# A minibinder against a Bacillus group-specific protein

The starting design was a helical minibinder of 82 residues, modelled against a group-specific protein from *Bacillus*. Its first, third and fourth helices met a largely helical target surface rich in arginine and lysine.

Target sequence: MVFTDLERPLQQGFLTDIRGIVRTLLQDMDYVVVEEDKSIITDAFVEQVIVYLEKTRFFQKWIEVDFSTVELTELLQQMEHSMRRRKSTLRQRNYFNSLLYDLSLQEDIPKDYLCMKKRLLQLEHLKEQQKKEKLRTPVST

Starting design: GYSPAEDFLDGFLYYNLFNPDSGKSEEAIEADAAIYKELIEFYEEVKDDEDYEDKLEKFMKRKFGDDYEKYYDFFYDNFLAA

This is the structural model for those sequences.
């Protein structure tokens, strides 16, 4: 059964699950594949989505849905386009400014929500590393 | 046809189908759906404001508390950006 044969509510369920998988995969890799002017939808990323569908509870849920790699890639590209239109949130911008202050850095607000997610994680890591260096104990084996 | 609100709510309900890790009862899921219906109505009131996204985020924080971001991300991905 191809995706277009599904009743509309089931189509929405499938799309919702795919968006959730994309967000989970990005979060699991700390958004490292996200760059300002570059698509995240590579062949490798598409394969990770397919593997996630096949290895998790989603396999049984969507086992009757047939899709080609080309169809999935086009769907993911449309999802990325929509995600890239999202601006950073007020909470993210406030936290970003707080981290910059703590680190004595000056930077422009990242272009979009995804770039902001990546940059916040990088800034948190820098702050954590700075904290560890201040509290560093003598080397032990 | 289907409206964007109907599409979103169907996606929300199927997102919770076969999600054993949620721990939410059917009543809790229905309560969340009701909050999303209120959010859609509020969106229609504020969508032309320059700061409407900040207003939506604050609405979600009032309804879901400190854990609101995942619910707002879900709404954004599946309603505003869909």

At the binder's N-terminal end, Tyr2 and the helix 1 residues Asp7, Asp10, Tyr14 and Tyr15 lay along the target from Arg8 to Thr16. Helix 3 reached the target's Thr89 and Arg93. Helix 4 presented Glu69, Asp73 and Asp77 to target arginines, with Tyr76 resting against target Arg86 and Asn78 hydrogen-bonded to target Arg19.

Every structure and effect on binding described here came from computation, not experiment. Each step applied one or more edits to the baseline, the best design up to that point.

## The arginine-facing helices and the loop after helix 1

The first step put tyrosine in place of Asn78: probably a far worse binder. The tyrosine lay against target Leu15 and Thr16 and formed hydrogen bonds to both, but asparagine's bond to target Arg19 was gone. The new contacts apparently did not compensate for losing a small polar group suited to this site, and Asn78 stayed.

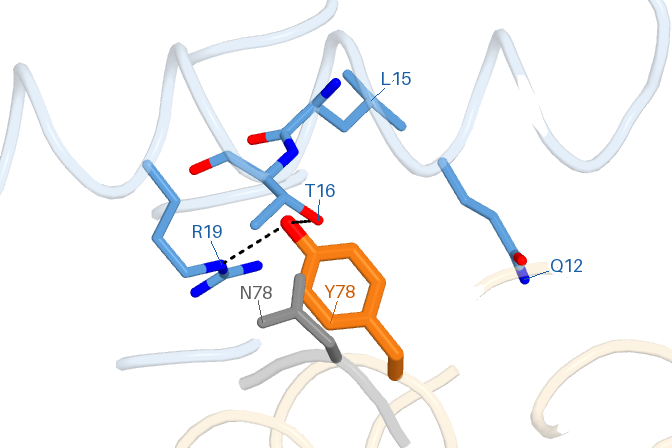
Tyrosine in place of Asn78 near target Leu15, Thr16 and Arg19, with the old side chain gray, the new one orange and target residues blue. In every panel, a dashed line is a polar contact in that particular model; only those that persist from model to model count as bonds in the text.

Given lysine in place of Tyr76, the model expected greatly diminished binding. Tyrosine had rested on target Arg86, whereas the variant could not be placed reliably. An aromatic ring is a good partner for arginine, and a positive charge beside it was probably repelled. The edit was discarded.

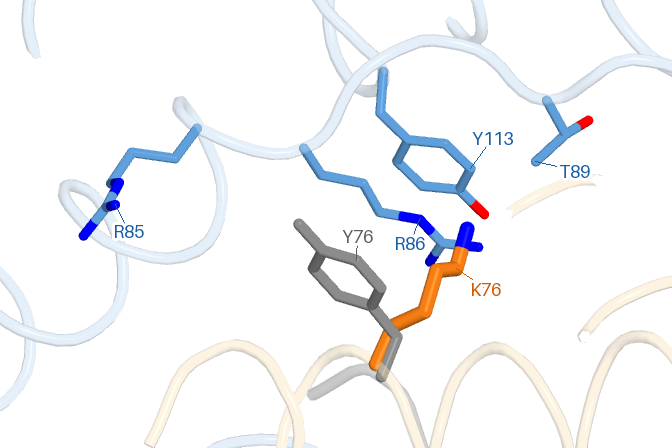
Lysine in place of Tyr76, overlaid on the earlier pose beside target Arg85, Arg86, Thr89 and Tyr113.

The variant with aspartate in place of both Asn19 and Pro20 and alanine in place of Lys58, set against the baseline, was predicted to be much weaker. All three original residues had only grazed the target. Asp19 formed salt bridges with target Arg57 and Lys61 but also approached the like-charged target Asp17, while Asp20 and Ala58 made no lasting contact. Repulsion, or a loop loosened without its proline, may have contributed, though the edits could not be separated. None was kept.

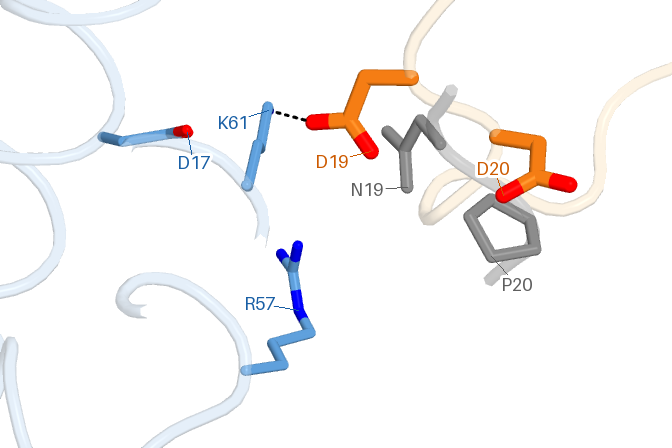
Aspartate in place of Asn19 and Pro20 near target Asp17, Arg57 and Lys61, with the old binder overlaid on the new pose.

Tryptophan in place of Glu57 probably made a far worse binder. The glutamate had leaned on target Thr89, and no dependable binding arrangement emerged for the variant. The bulky ring may have been hard to accommodate against this target loop, and glutamate was retained.

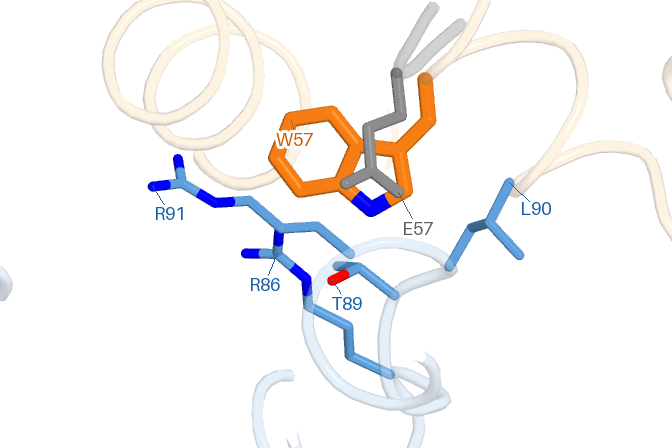
Tryptophan in place of Glu57, with target Arg86, Thr89, Leu90 and Arg91.

With leucine in place of Glu69, binding was expected to diminish. Leucine still touched target Arg91 but could not reproduce glutamate's salt bridge to it. The binder also shifted, and its Asp73 lost a salt bridge to target Arg86. Charge pairing seemed to matter more here than packing alone, and the starting design remained the baseline.

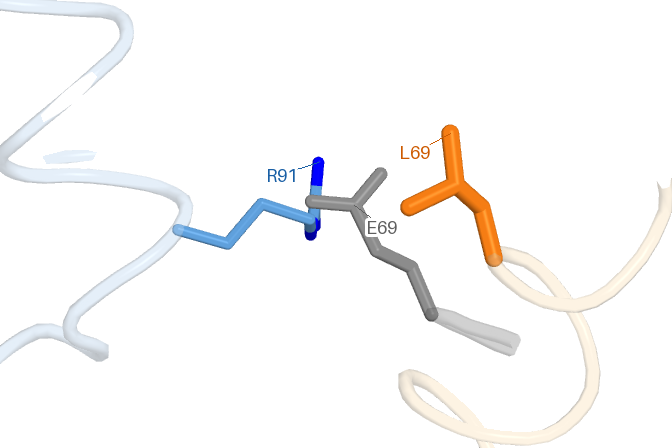
Leucine in place of Glu69, beside target Arg91.

## Helix 1 and the surface around target Pro9

The variant carrying valine in place of Asp10 was computed to bind more strongly than the baseline. Both side chains sat against target Pro9, but valine's nonpolar surface was plausibly a better match for the proline ring than a carboxylate, which is costly to remove from water. Elsewhere, among other adjustments, binder Phe18 gained contact with target Phe58. Val10 was carried forward.

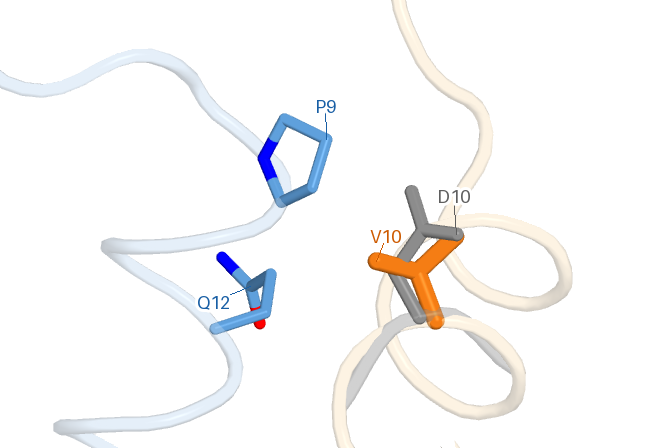
Valine in place of Asp10, with target Pro9 and Gln12.

The next step combined leucine in place of Asp7, alanine in place of Tyr15 and aspartate in place of Phe18: probably a better binder. Leu7 exchanged a salt bridge with target Arg8 for packing against it, kept contact with target Gln12 and added a backbone hydrogen bond there. Ala15 and Asp18 largely gave up the aromatic residues' contacts with target Thr16, Asp17, Phe58 and Lys61. Meanwhile, binder Tyr14 left target Pro9, met Gly13 and gained a backbone hydrogen bond to target Lys61. The gain could not be assigned to one edit, and all three entered the baseline.

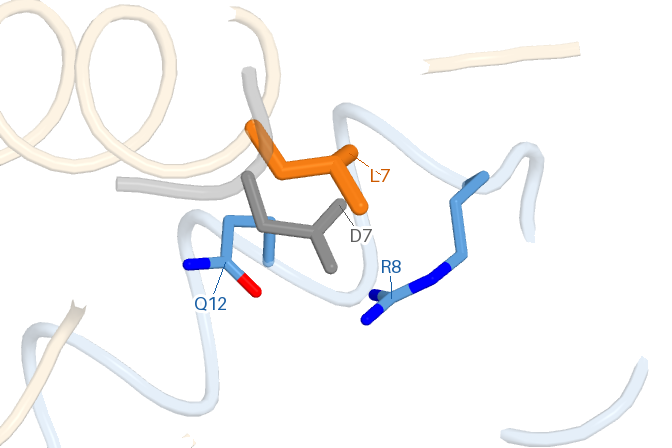
Leucine in place of Asp7, with target Arg8 and Gln12.

## Helices 3 and 4 along the basic surface

Given valine in place of the binder's Lys61, the model expected essentially unaltered binding. Lysine had made no persistent contact, while valine reached target Arg91. Gains elsewhere came with losses, including the hydrogen bond from binder Asn19 to target Arg57, so the changes may have cancelled. The baseline kept its lysine.

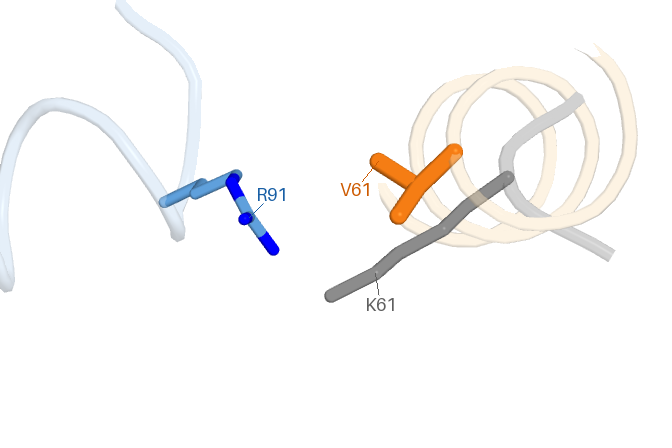
Valine in place of binder Lys61, near target Arg91.

Set against the baseline, the variant with aspartate in place of Tyr72 was a weaker binder in the prediction. Tyrosine had only brushed target Arg86 and Thr89, and aspartate found no stable partner. These local contacts explained little, although the loss of binder Asp54's salt bridge to target Arg93 suggested an indirect effect. The edit was dropped.

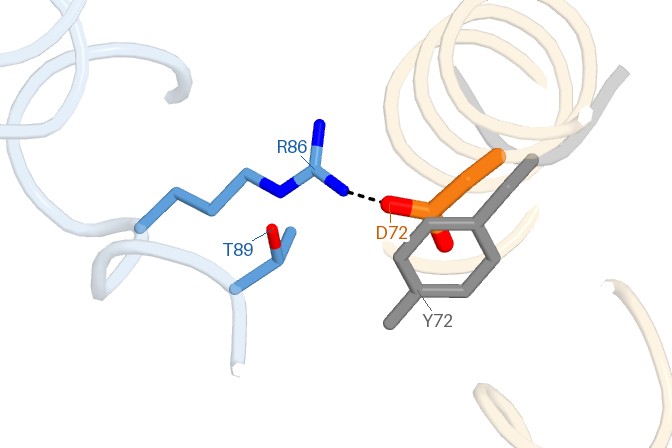
Aspartate in place of Tyr72, with target Arg86 and Thr89.

Arginine in place of Asp77 probably gave a far worse binder. Aspartate had formed a salt bridge with target Arg23, and after the charge reversal the model could not settle on a placement. An attraction had most likely become a repulsion, and Asp77 was retained.

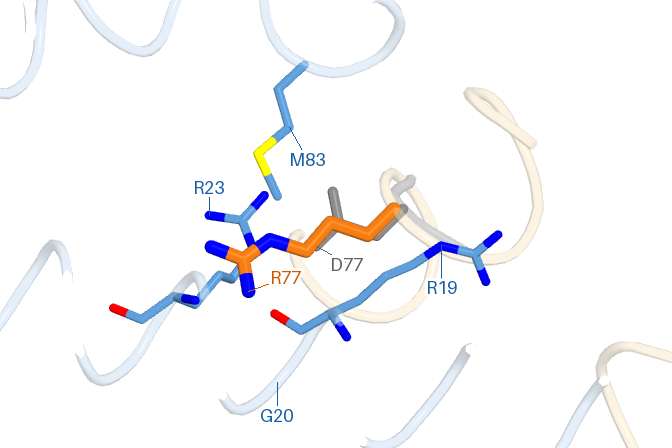
Arginine in place of Asp77, overlaid on the earlier pose near target Arg19, Gly20, Arg23 and Met83.

With phenylalanine in place of Asn78, the expected binding fell sharply. The ring contacted target Leu15, Thr16 and Arg19 but could not supply asparagine's hydrogen bond to Arg19. Even a new salt bridge from binder Asp77 to that arginine did not rescue the variant. As with tyrosine, the result suggested that this site preferred a compact polar group to aromatic bulk, and the baseline stood.

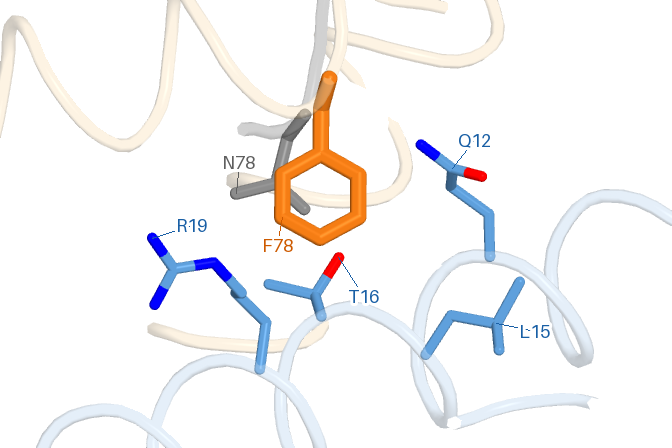
Phenylalanine in place of Asn78, with target Gln12, Leu15, Thr16 and Arg19.

A variant with phenylalanine in place of Glu53, histidine in place of Tyr76 and asparagine in place of Asp77 was predicted to bind far more weakly than the baseline. Its position on the target was too uncertain to assign contacts. Glu53 had scarcely reached target Lys87, but Tyr76 and Asp77 had engaged target Arg86 and Arg23. Disturbing those two pairings was a plausible cause, consistent with the earlier single edits, though not isolated here. All three edits were set aside.

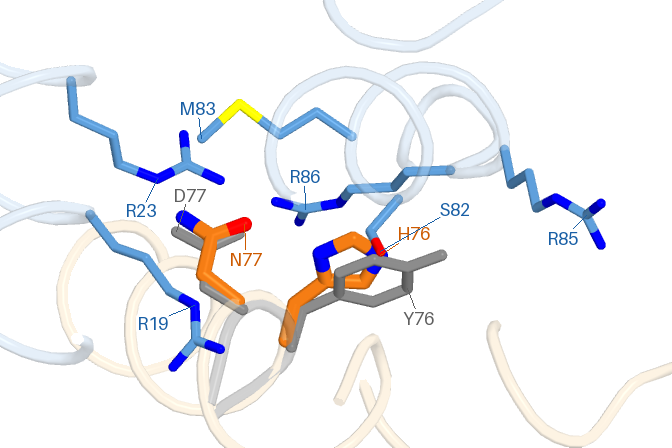
Histidine in place of Tyr76 and asparagine in place of Asp77, overlaid on the earlier pose near target Arg19, Arg23, Ser82 and Arg86.

## Helix 1 and the contact with target Arg91

The following step put serine in place of Leu7: probably a much worse binder. Serine still touched target Gln12 but lost the backbone hydrogen bond there and the packing against target Arg8. It was presumably too short and polar to cover the aliphatic part of the arginine, and leucine stayed.

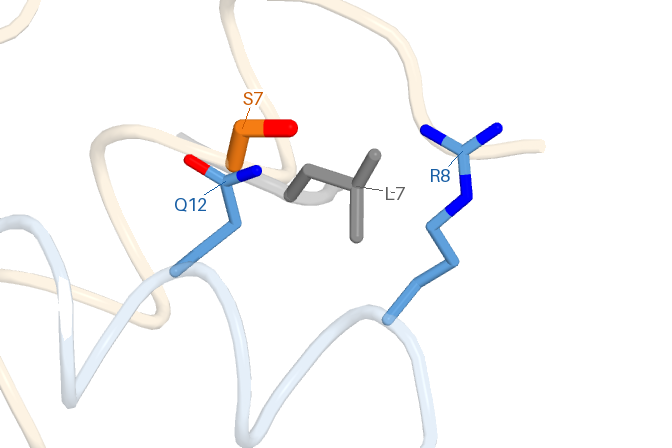
Serine in place of Leu7, with target Arg8 and Gln12.

Given glutamate in place of Tyr14, the model expected reduced binding. Glutamate kept the contact with target Gly13 and the backbone hydrogen bond to target Lys61, adding a salt bridge to that lysine and contact with target Trp62. However, tyrosine's packing against target Leu10 disappeared, as did some helix 3 contacts. The new charge pair apparently could not make up for the ring, and the edit was not adopted.

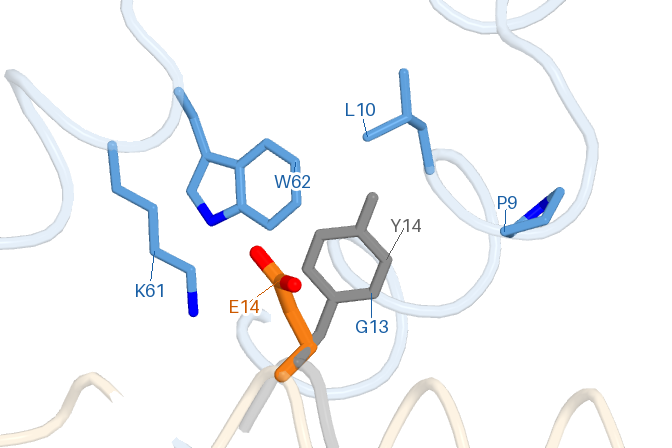
Glutamate in place of Tyr14, with target Leu10, Gly13, Lys61 and Trp62.

The variant with asparagine in place of Leu7 and tyrosine in place of both Ala15 and Asp18 was modelled as weaker than the baseline. Asn7 hydrogen-bonded to target Arg8 instead of packing against it, and the tyrosines covered target Thr16, Asp17, Phe58 and Lys61. The binder shifted, and its Tyr14 returned to target Pro9 at the expense of its Gly13 contact and Lys61 hydrogen bond. This resembled a reversal of the earlier triple edit at these positions, with no single cause identifiable. The baseline was unchanged.

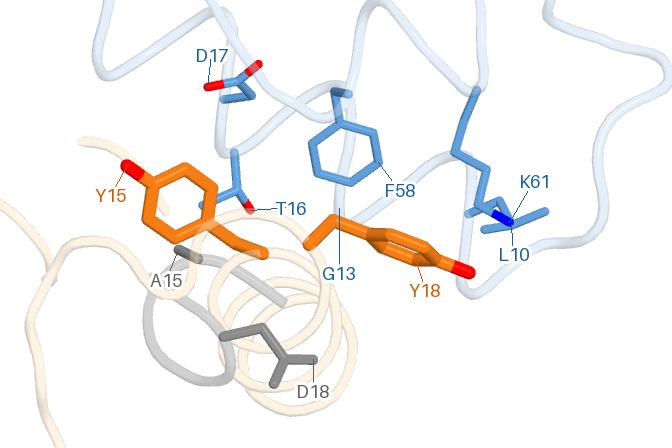
Tyrosine in place of Ala15 and Asp18, with target Thr16, Asp17, Phe58 and Lys61.

Leucine in place of Glu69, now tried on the updated baseline, again made a probably worse binder. Here glutamate had formed salt bridges with both Arg91 and Lys117 of the target, whereas leucine only lay against Arg91. The same outcome in two backgrounds strengthened the case for a negative charge, and Glu69 remained.

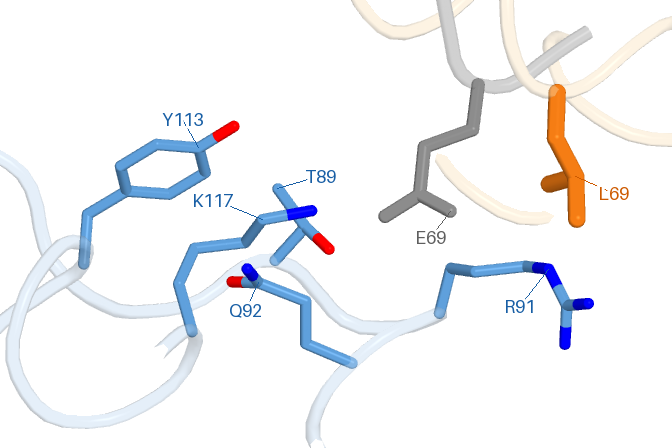
Leucine in place of Glu69, with target Arg91, Gln92, Tyr113 and Lys117.

With valine in place of Leu7, binding was expected to be greatly diminished. Valine still touched target Arg8 and Gln12, but the backbone hydrogen bond to Gln12 was lost, along with contacts from binder Tyr2 to target Arg8 and binder Tyr14 to target Gly13. Nonpolar character alone thus seemed insufficient. Together with the serine result, this pointed to the reach and shape of leucine, which was kept.

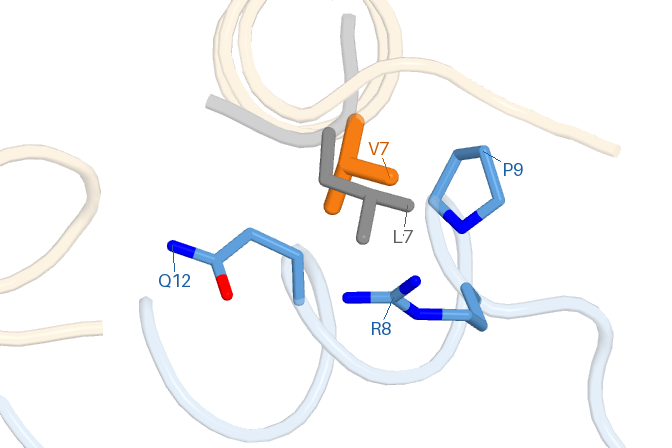
Valine in place of Leu7, with target Arg8, Pro9 and Gln12.

Compared with the baseline, the variant with aspartate in place of Val10 was a far weaker predicted binder. Contact with target Pro9 persisted, but binder Tyr14 lost target Gly13, and helix 3 lost polar links to target Leu90 and Arg93. This reversion supported the inference that the proline favored a nonpolar neighbour, and Val10 stayed.

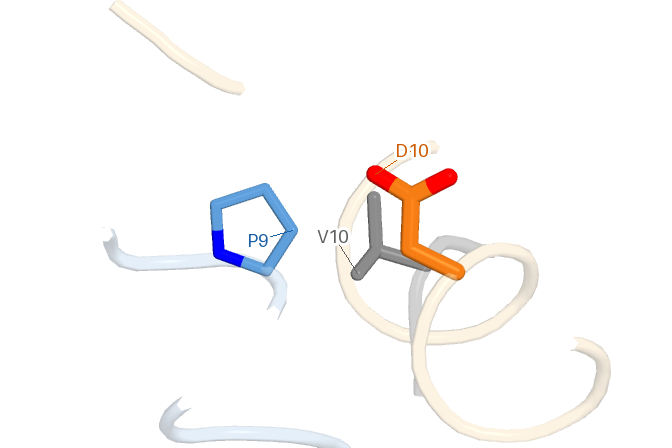
Aspartate in place of Val10, beside target Pro9.

## Helix 2

Alanine in place of Glu41 probably made a better binder. Neither residue held any contact with the target. Elsewhere, binder Tyr76 gained packing against target Ser82 and a hydrogen bond to its backbone, while binder Ala81 lost its own bond to that serine. The effect was presumably indirect, perhaps through alanine's preference for helices, but the contacts did not establish a cause. The edit was carried forward.

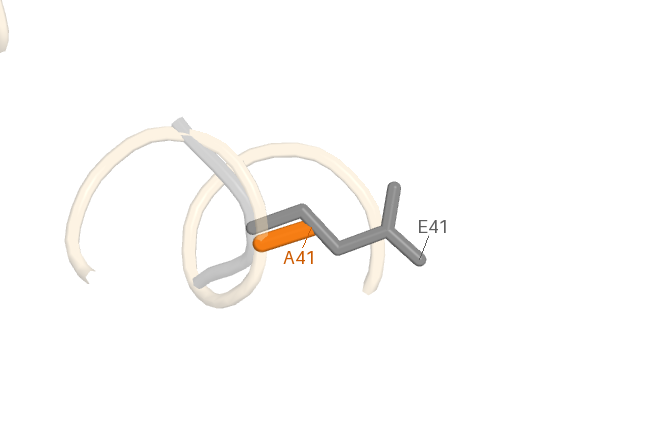
Alanine in place of Glu41, with no target residue near enough to be drawn.

## The interface as a whole

The best design carried leucine in place of Asp7, valine in place of Asp10, alanine in place of Tyr15, aspartate in place of Phe18 and alanine in place of Glu41. It was predicted to bind far better than the starting design, and its interface was modelled with confidence.

Final design: GYSPAELFLVGFLYANLDNPDSGKSEEAIEADAAIYKELIAFYEEVKDDEDYEDKLEKFMKRKFGDDYEKYYDFFYDNFLAA

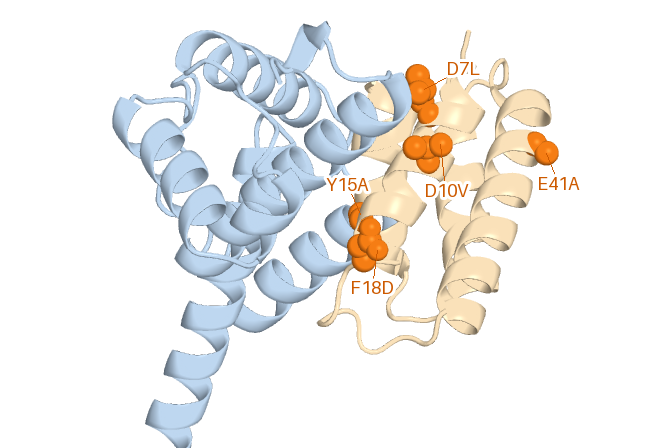
The whole final complex, with the target pale blue, the binder pale orange and the side chains that differ from the start as orange spheres.

The predictions favored different chemistry on two parts of this target. Against the target helix running through Arg8 to Gly13, they preferred well-fitted nonpolar packing: leucine at binder position 7, valine at 10 and the tyrosine ring at 14. Shortening Leu7, or placing an acid at 10 or 14, lowered predicted binding. Aromatic residues at binder positions 15 and 18 appeared dispensable, though they were changed only in combination with other edits.

Against the target's arginines, the predictions favored retaining the binder's original partners: acids at positions 69 and 77, tyrosine at 76 and a small hydrogen-bonding asparagine at 78. Binder Glu57 and Tyr72 also outperformed the single alternatives tried, and alanine was preferred at position 41, away from the interface. Binder Asp54 and Asp73 formed salt bridges but were never edited. The changes to avoid, by these predictions, were positive charge at binder positions 76 or 77, loss of the charge at 69, and large rings at 57 or 78, even where a ring appeared to add contacts.